# Reading a nanobody interface on Cas2

The target is the CRISPR-associated endonuclease Cas2 from Candidatus Uhrbacteria. The binder, a nanobody, covers a surface built mainly from two helical stretches, one around Asp13 and Glu17 and the other around Tyr88 and Ser92. The glycine-rich turn at Gly18 and a short segment near Gln148 and Ser151 border it. The surface is mixed: acidic side chains on one side, a greasy patch with Val85 and Tyr88 on the other. Both chains are numbered sequentially as shown.

Target sequence: MTKRNEVFQEILDVITEGGGLLMEWMENPHALRRRIRGTIPSEEWDRLFADKRKKRALRRLRKKKWIENKQKGNEIVFDLSNDAVIEYLKLSISQVNLNTHHNETLVIFDIPEVARNARQRFRRLLKKLGFRQAQLSVWSSLKDISPQMHSLITVLGIQKWVNVYRAILLN

Starting binder sequence: QVQLVESGGGLVQAGGSLRLSCAASGIDFSRYPRAWYRQDPGKQRALVARIYTFGVTDYDDSVKGRFTISRDNAKNTVHLQMNSLKPEDTAVYYCNARRLLSGTEYWGQGTQVTVSS

This is the structural model for those sequences.
């Protein structure tokens, strides 16, 4: 884990866990027009970004349009891009240790041909996350990451075609 | 390894009080929203109260004014003060910690609360 990745993850951990986080979906499953919006008390925002490393990271994240924020009364209202959320989830998944004794994660999907580009991107993502293909549309990981995968498919807007399971391999 | 351990459940007469406690090891509780859930036989677990990392709280309507969720980040704990208990509060109560965005989630073993008439 790089120092830059650690700072990014710390920022997102803090701002997303304070409550008031809203996740709004567009009904179009092929569109990445999700808004992940939250609020944080201004004093907590100021405390967080009093740290020079975090303040510098915020400037980078705003420049990339991964975070946008504005003051509203005694709160900061912020928006996270899909790219920021996806990267955060990838980092979260990378830190989960292999659990060979109990729970695996299965991802089973039936993504229609009209959405073949999304299907191909999803398969590539599963490979990058360390999943192995068990069947054409059945992928597995030895990591117990079903909650992270559920959040990921939701951010990607493909949850109606993808099921995530916690499973135990008996053979 | 992450472990959440509940305590403080038991049998109490209607109108009485109990204080549930949950201690965590293997994680920094201060970085997690923390909650108490209840489970009735044959039903799914239902949220009773949650406290977010900055102290904002959320309660089920049926317990507002009677129950208070609180935390002690230095001791890595979360608590539920249950006042004016009613027989319908009888259930198994579970401690929960969950990241809102990633969905990473931990549960305790549950503690029985029984409120007699």
């Amino acid at each position: 884990m790089t120092k830059r990745n650690e700072v990014f993850q710390e920022i997102l951990d803090v701002i997303t866990e304070g409550g008031g986080l809203l996740m709004e979906w567009m009904e179009n499953p092929h569109a990445l027009r999700r808004r992940i919006r939250g609020t944080i008390p201004s004093e907590e925002w100021d405390r967080l970004f009093a740290d020079k490393r975090k303040k510098r990271a915020l400037r980078r994240l705003r420049k990339k349009k991964w975070i946008e924020n504005k003051q509203k009364g005694n709160e900061i209202v912020f928006d996270l891009s899909n790219d920021a959320v996806i990267e955060y989830l990838k980092l979260s998944i990378s830190q989960v240790n292999l659990n060979t004794h109990h729970n695996e994660t299965l991802v089973i999907f039936d993504i229609p041909e009209v959405a073949r580009n999304a299907r191909q991107r999803f398969r590539r993502l599963l490979k990058k996350l360390g999943f192995r293909q068990a069947q054409l549309s059945v992928w597995s990981s030895l990591k117990d990451i079903s909650p992270q995968m559920h959040s990921l498919i939701t951010v990607l807007g493909i949850q109606k075609w993808v099921n995530v399971y916690r499973a135990i391999l008996l053979n | 390894q992450v472990q959440l351990v509940e305590s403080g459940g038991g049998l109490v007469q209607a109108g009485g009080s109990l204080r549930l406690s949950c201690a965590a090891s293997g994680i920094d509780f201060s970085r997690y929203p923390r909650a108490w859930y209840r489970q009735d036989p044959g039903k799914q677990r239902a949220l009773v109260a949650r406290i977010y990392t900055f102290g904002v709280t959320d309660y089920d309507d049926s317990v507002k004014g009677r129950f208070t969720i609180s935390r002690d980040n230095a001791k890595n704990t979360v608590h539920l003060q249950m006042n004016s208990l009613k027989p319908e509060d009888t259930a198994v109560y579970y401690c929960n910690a969950r990241r809102l965005l990633s969905g990473t989630e931990y549960w305790g073993q549950g503690t029985q609360v029984t409120v007699s008439s």

The structures and the binding verdicts alike are computed; nobody has measured any of them.

In the starting binder, CDR2 lies along Glu17 and the glycine turn, while CDR3 runs from Asp13 past Tyr88 to Ser151. This is the first template, and each variant is compared with the template of its moment.

## 1. T53D/F54M/S102T

Binder Thr53 pairs backbone to backbone with target Glu17, and its side chain also hydrogen-bonds to that residue's backbone. Phe54 packs against Gly18, Ile40 and Glu44. Ser102 uses its backbone to reach Gln148 and Ser151. Should T53D/F54M/S102T be made, recognition of the target is predicted to deteriorate. The model gives no trustworthy placement for the new side chains. Asp53 would probably set a negative charge beside acidic Glu17, though three swaps share the result.

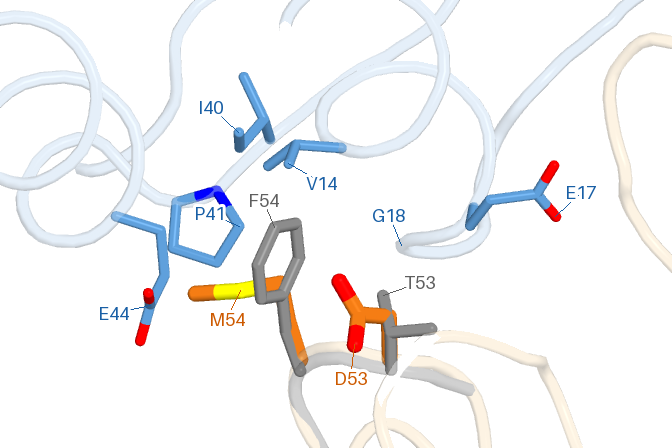
Close-up of T53D and F54M laid onto the earlier pose, with the old side chains gray, the new ones orange and target residues, including Glu17, Ile40 and Glu44, blue. The close-ups each come from a single predicted structure, whose polar contacts are dashed; some don't hold up in repeat predictions, and the text doesn't count them.

## 2. T53S/R99L/L101I

Thr53 is again the residue bound to Glu17. Arg99 forms a salt bridge with target Asp13, and Leu101 packs on Val85 and Tyr88 while its backbone hydrogen-bonds to Ser151. In the T53S/R99L/L101I variant, predicted recognition of the target is far poorer than in the template. No reliable new contacts can be read. Leucine at 99 cannot answer the charge of Asp13, which may be part of the cost.

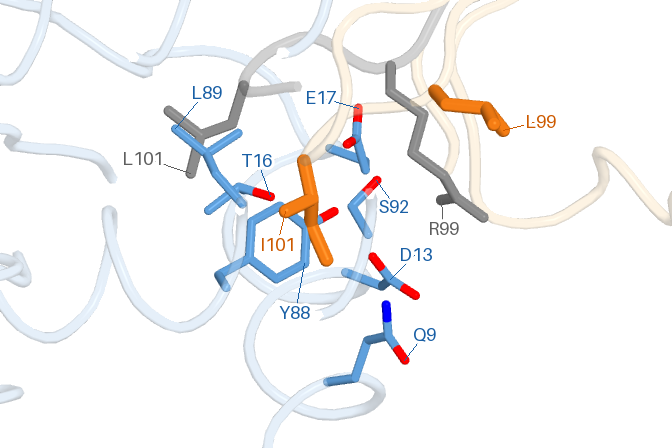
Close-up of R99L and L101I laid onto the earlier pose, near target Asp13, Glu17 and Tyr88.

## 3. R31G/Y52R/S102T

Arg31 only grazes Glu10, Val14 and Glu17. Tyr52 rests on Gly18 and Gly19, and Ser102 makes its backbone bonds to Gln148 and Ser151. Following R31G/Y52R/S102T, the target is expected to be bound worse than by the template. The variant's pose is too uncertain to interpret. Glycine removes a positive charge from an acidic neighborhood, but Y52R adds one, so charge alone does not explain the result.

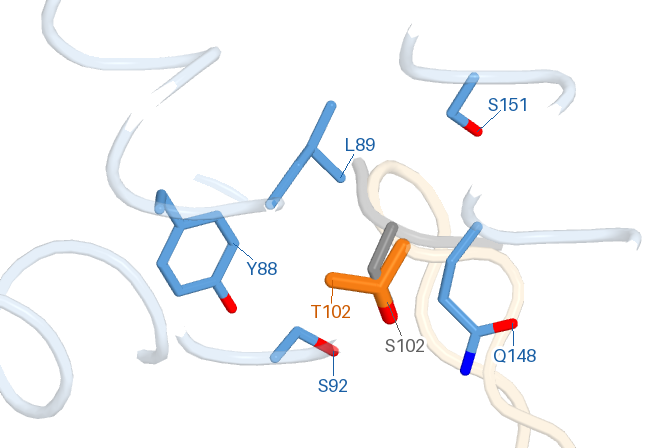
Close-up of S102T, with target Tyr88, Ser92, Gln148 and Ser151.

## 4. F54H/S102E

Phe54 packs on Gly18, Ile40 and Glu44; Ser102 touches Gln148 and Ser151 through its backbone. Should F54H/S102E be made, recognition of the target is predicted to improve, and both swaps enter the template. Glu102 now hydrogen-bonds to Ser92 and packs on Ser92 and Gln148, while His54 sits on Val14. Arg31 gains a salt bridge with Asp13, a hydrogen bond to Gln95 and packing on Gln9. The backbone pairing of Thr53 with Glu17 and the Thr104 bond to Gln148 are lost. The longer, polar glutamate probably helps by reaching Ser92, though F54H may contribute.

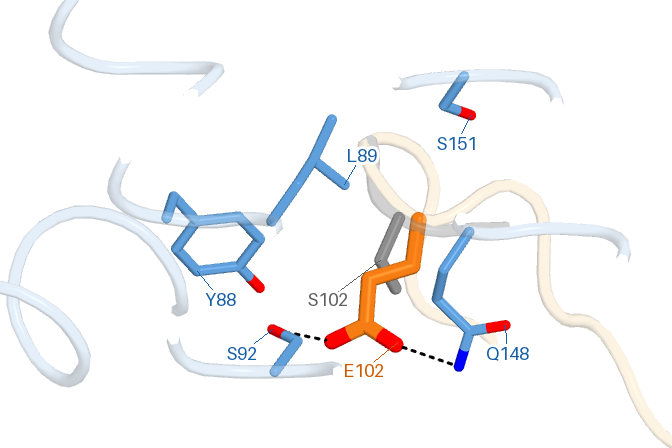
Close-up of S102E, with target Tyr88, Ser92, Gln148 and Ser151.

## 5. P33I/E102Q

Pro33 packs on Glu17, and Glu102 holds Ser92 and packs on Gln148. In the P33I/E102Q variant, modelled recognition of the target is far poorer than in the template. The new contacts cannot be assigned with confidence. Glutamine keeps glutamate's size but not its charge; the known contacts do not show why that, or the isoleucine, should cost so much.

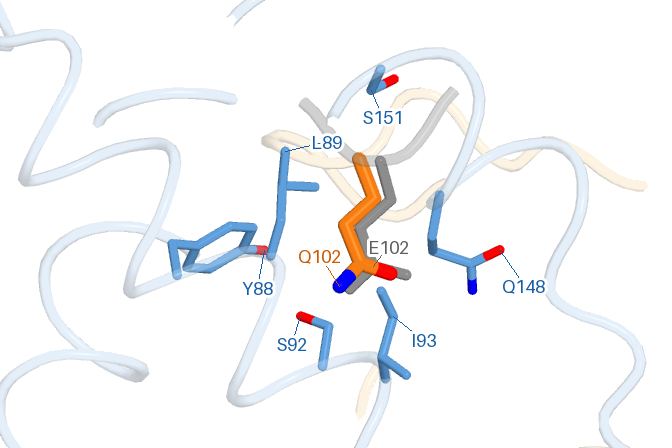
Close-up of E102Q laid onto the earlier pose, near target Tyr88, Ser92 and Gln148.

## 6. V56N/R98Y

Val56 packs on target Glu44, and Arg98 makes only slight contact with Glu17. Following V56N/R98Y, the target is predicted to be bound about as well as by the template, which stays unchanged. Asn56 hydrogen-bonds to Glu44, and Tyr98 has no lasting contact. Arg99 adds a salt bridge with Glu17, while Leu101 loses its packing on Ile36. These gains and losses may roughly cancel.

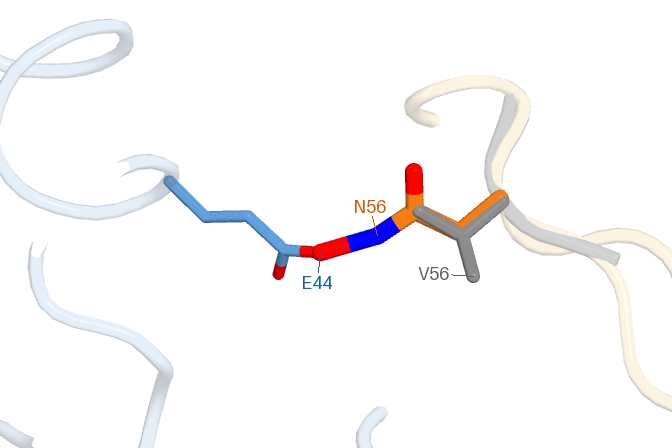
Close-up of V56N at target Glu44, with the old binder laid onto the new pose.

## 7. Y52H/R98H/E102Y

Tyr52 packs on Glu17, Arg98 scarcely meets it, and Glu102 bonds to Ser92. Should Y52H/R98H/E102Y be made, recognition of the target will probably deteriorate, according to the prediction. The template is kept. His52 packs on Glu17 and hydrogen-bonds to it, and Arg99 gains bonds to Thr16 and Glu17. Tyr102 packs on Tyr88 and Ser92 and pairs with Gln148 through its backbone, while Leu101 loses Val85. The missing side-chain bond from position 102 to Ser92 may outweigh the gains.

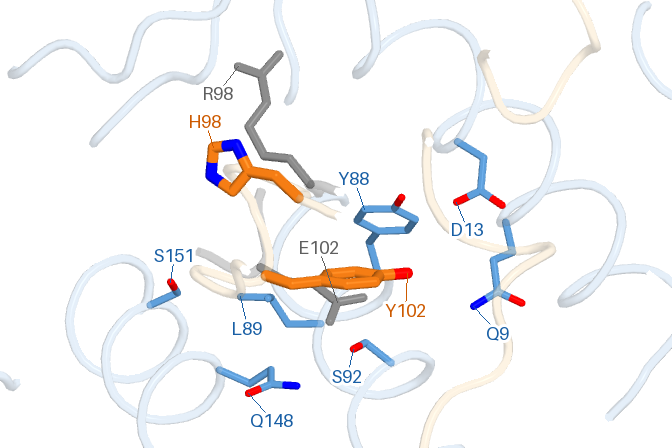
Close-up of R98H and E102Y, with target Asp13, Tyr88, Ser92 and Gln148.

## 8. T53L/R98Y

In the present template Thr53 has only faint contact with Asp13 and Val14, and Arg98 is just as loosely placed by Glu17. In the T53L/R98Y variant, predicted recognition of the target is improved over the template, so both swaps are carried forward. Leu53 packs on Asp13, Val14 and Glu17, and its backbone hydrogen-bonds to Glu17. Tyr98 finds no steady partner, and Leu101 gives up Ile36. The larger leucine is the likelier source of the gain, since it alone adds contacts.

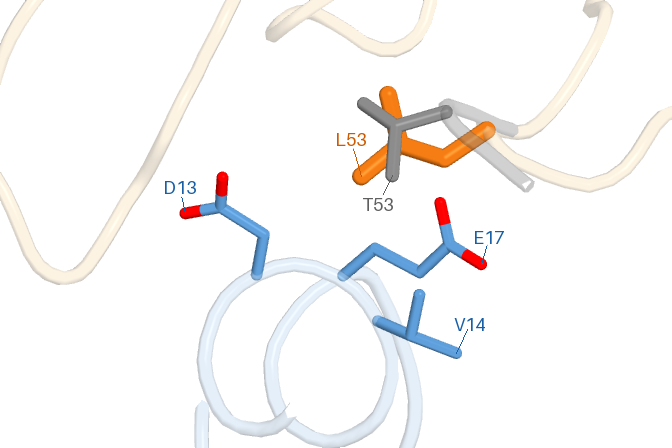
Close-up of T53L, with target Asp13, Val14 and Glu17.

## 9. R99K/L100E/G103L

Arg99 packs on Asp13, forms a salt bridge with it and hydrogen-bonds to Tyr88. Leu100 packs on Leu22 and Met26, and Gly103 lightly meets Pro147 and Ser151. Following R99K/L100E/G103L, the target is expected to be bound better than by the template, and the trio is adopted. Lys99 keeps the salt bridge, Glu100 packs on Leu21, and Leu103 packs on His150 and Ser151. Glu102 gains a bond to Tyr88 but loses its backbone bond to Ser151. Leucine's bulk at 103, where glycine has no side chain, plausibly helps; the three swaps are not separated.

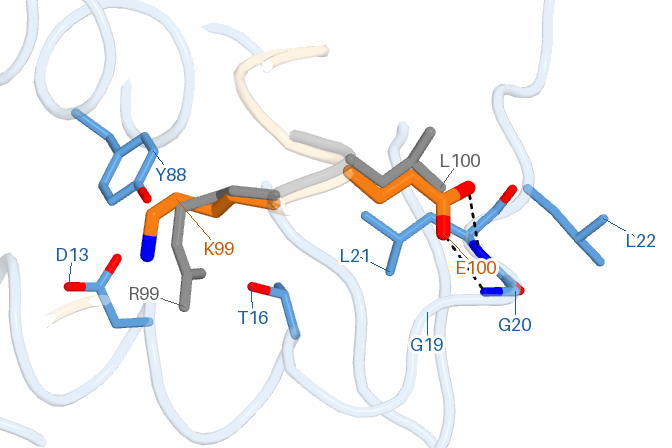
Close-up of R99K and L100E, with target Asp13, Leu21, Leu22 and Tyr88.

## 10. S30G/R31N/H54F

Ser30 has no steady contact. Arg31 packs on Gln9, forms a salt bridge with Asp13 and hydrogen-bonds to Tyr88 and Gln95. His54 lies loosely near Val14 and Glu44. Should S30G/R31N/H54F be made, recognition of the target is predicted to deteriorate greatly. The new arrangement is unresolved. Neutral asparagine cannot replace arginine's salt bridge, a likely part of the loss.

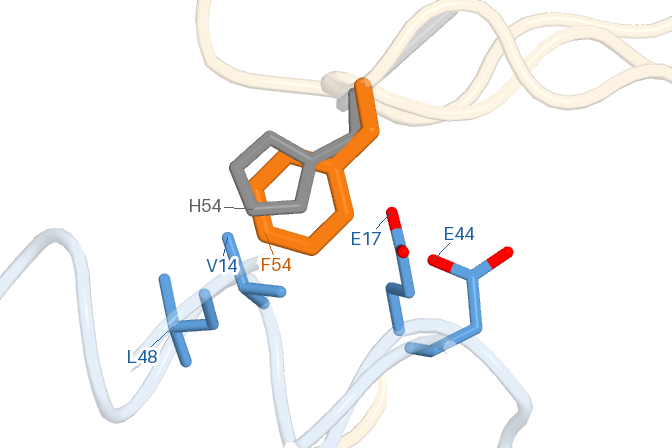
Close-up of H54F laid onto the earlier pose, near target Val14, Glu17 and Glu44.

## 11. V56T/L101H

Val56 brushes Glu44. Leu101 packs on Thr16, Leu21, Val85 and Tyr88, and its backbone bonds to Ser151. In the V56T/L101H variant, computed recognition of the target is far poorer than in the template. The binder adopts a different pose: Thr56 packs on Glu44 and bonds to it, while His101 bonds to Asp13 and, through its backbone, to Ser92. Polar histidine probably suits the greasy patch less well than leucine.

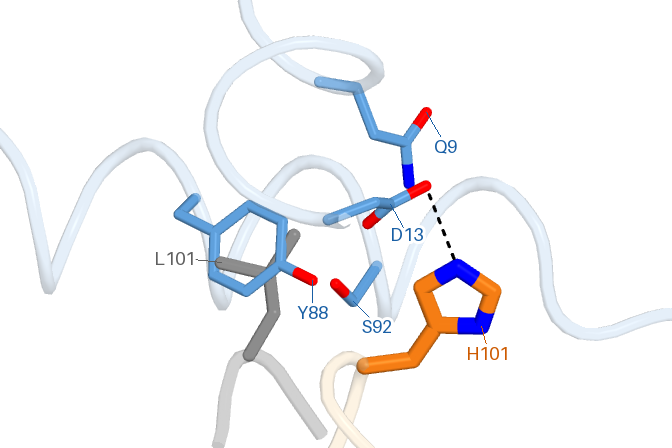
Close-up of L101H, with the old binder laid onto the new pose and target Asp13, Tyr88 and Ser92 drawn.

## 12. R31H/L53I/L101T

Arg31 holds Asp13, Leu53 packs on Asp13 and Glu17, and Leu101 fills the patch around Val85 and Tyr88. Following R31H/L53I/L101T, the target is predicted to be bound far worse than by the template. The contacts that replace these remain unclear. Threonine is smaller and more polar than leucine, so weaker packing at 101 is a reasonable suspicion.

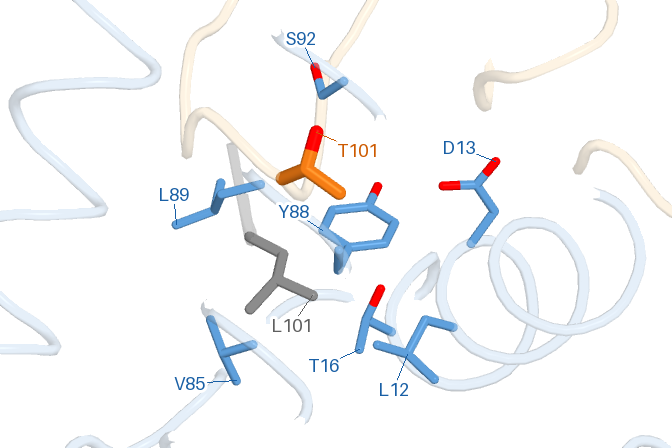
Close-up of L101T laid onto the earlier pose, near target Thr16, Val85 and Tyr88.

## 13. R31S/L101K/L103F

Arg31 and Leu101 have the roles just described, and Leu103 packs on His150 and Ser151. Should R31S/L101K/L103F be made, recognition of the target is expected to deteriorate greatly. No dependable pose emerges. A charged lysine is a poor match for the greasy patch, though the other swaps may also contribute.

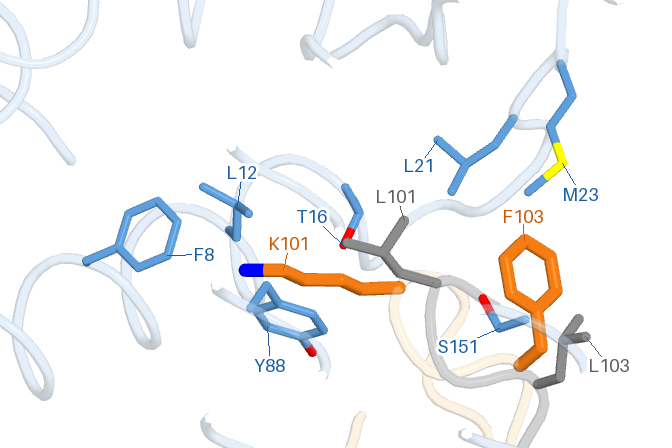
Close-up of L101K and L103F laid onto the earlier pose, near target Thr16, Leu21, Tyr88 and Ser151.

## 14. R31N/L101D

Here the salt-bridging Arg31 and the buried-side contact of Leu101 with Leu21, Val85 and Tyr88 are both altered. In the R31N/L101D variant, modelled recognition of the target is far poorer than in the template. The replacement contacts cannot be trusted. Together the swaps remove a positive charge and add a negative one near acidic Asp13, which probably hurts.

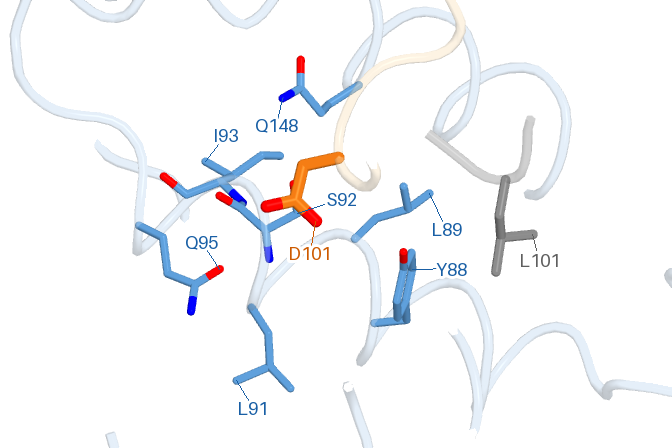
Close-up of L101D laid onto the earlier pose, near target Tyr88, Ser92 and Gln148.

## 15. R31M/L101S

The same two binder residues change, Arg31 at Asp13 and Leu101 at the greasy patch. Following R31M/L101S, the target is predicted to be bound far worse than by the template. The model does not settle on new contacts. Methionine lacks arginine's charge and serine lacks leucine's bulk; either loss could matter.

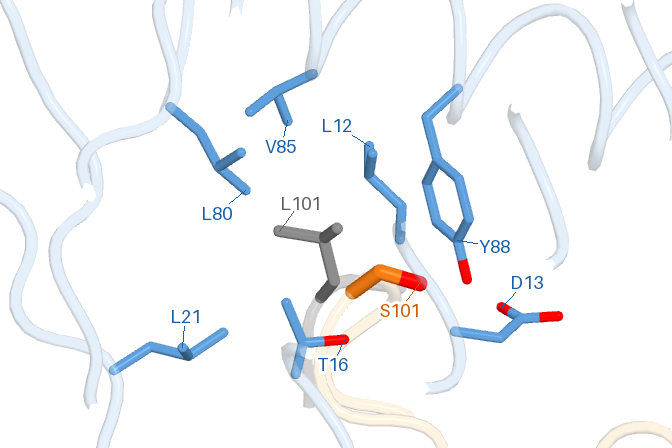
Close-up of L101S laid onto the earlier pose, near target Thr16, Leu21, Val85 and Tyr88.

## 16. L101A/L103R

Leu101 packs on Thr16, Leu21, Val85 and Tyr88; Leu103 covers His150 and Ser151. Arg31 is untouched. Should L101A/L103R be made, recognition of the target is predicted to deteriorate greatly. Again the new contacts are indeterminate. Alanine is nonpolar but small, so lost bulk at 101 may contribute.

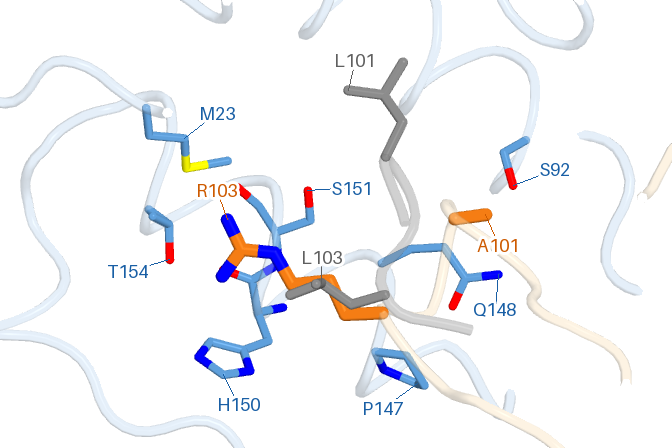
Close-up of L101A and L103R laid onto the earlier pose, near target Ser92, Gln148, His150 and Ser151.

## The final design

The best design is the template set by R99K/L100E/G103L, which also carries F54H, S102E, T53L and R98Y. It is predicted to bind far better than the starting binder, with a confidently modelled interface.

Final binder sequence: QVQLVESGGGLVQAGGSLRLSCAASGIDFSRYPRAWYRQDPGKQRALVARIYLHGVTDYDDSVKGRFTISRDNAKNTVHLQMNSLKPEDTAVYYCNAYKELELTEYWGQGTQVTVSS

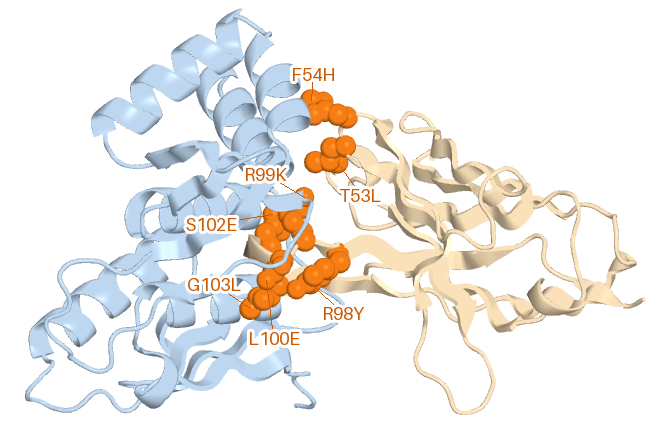
The whole final complex, with the target pale blue, the binder pale orange and the side chains that differ from the start shown as orange spheres.

## What this target wants from a binder

The predictions favor a large, greasy leucine at 101, against Leu21, Val85 and Tyr88. Isoleucine, alanine, serine, threonine, histidine, lysine and aspartate all appear in far weaker variants, though never alone. They also favor positive charge facing Asp13: arginine at 31, and arginine or lysine at 99. Every replacement of Arg31 accompanies a loss, but always alongside other swaps.

At 102, glutamate is favored for its reach to Ser92 and Tyr88, even though it lies near Asp13 with like charge. Threonine, glutamine and tyrosine fare worse there in combination. Leucine is favored at 53, beside Asp13 and Glu17, and at 103, beside His150 and Ser151; Glu100, packed on Leu21, arrived with Leu103 and is not tested separately. Pro33 and Tyr52 are best left in place, on thinner evidence.

Positions 56 and 98 look more permissive, since V56N/R98Y changes little. What the predictions advise against is polar, charged or undersized side chains at 101, and giving up the positive charges that face Asp13.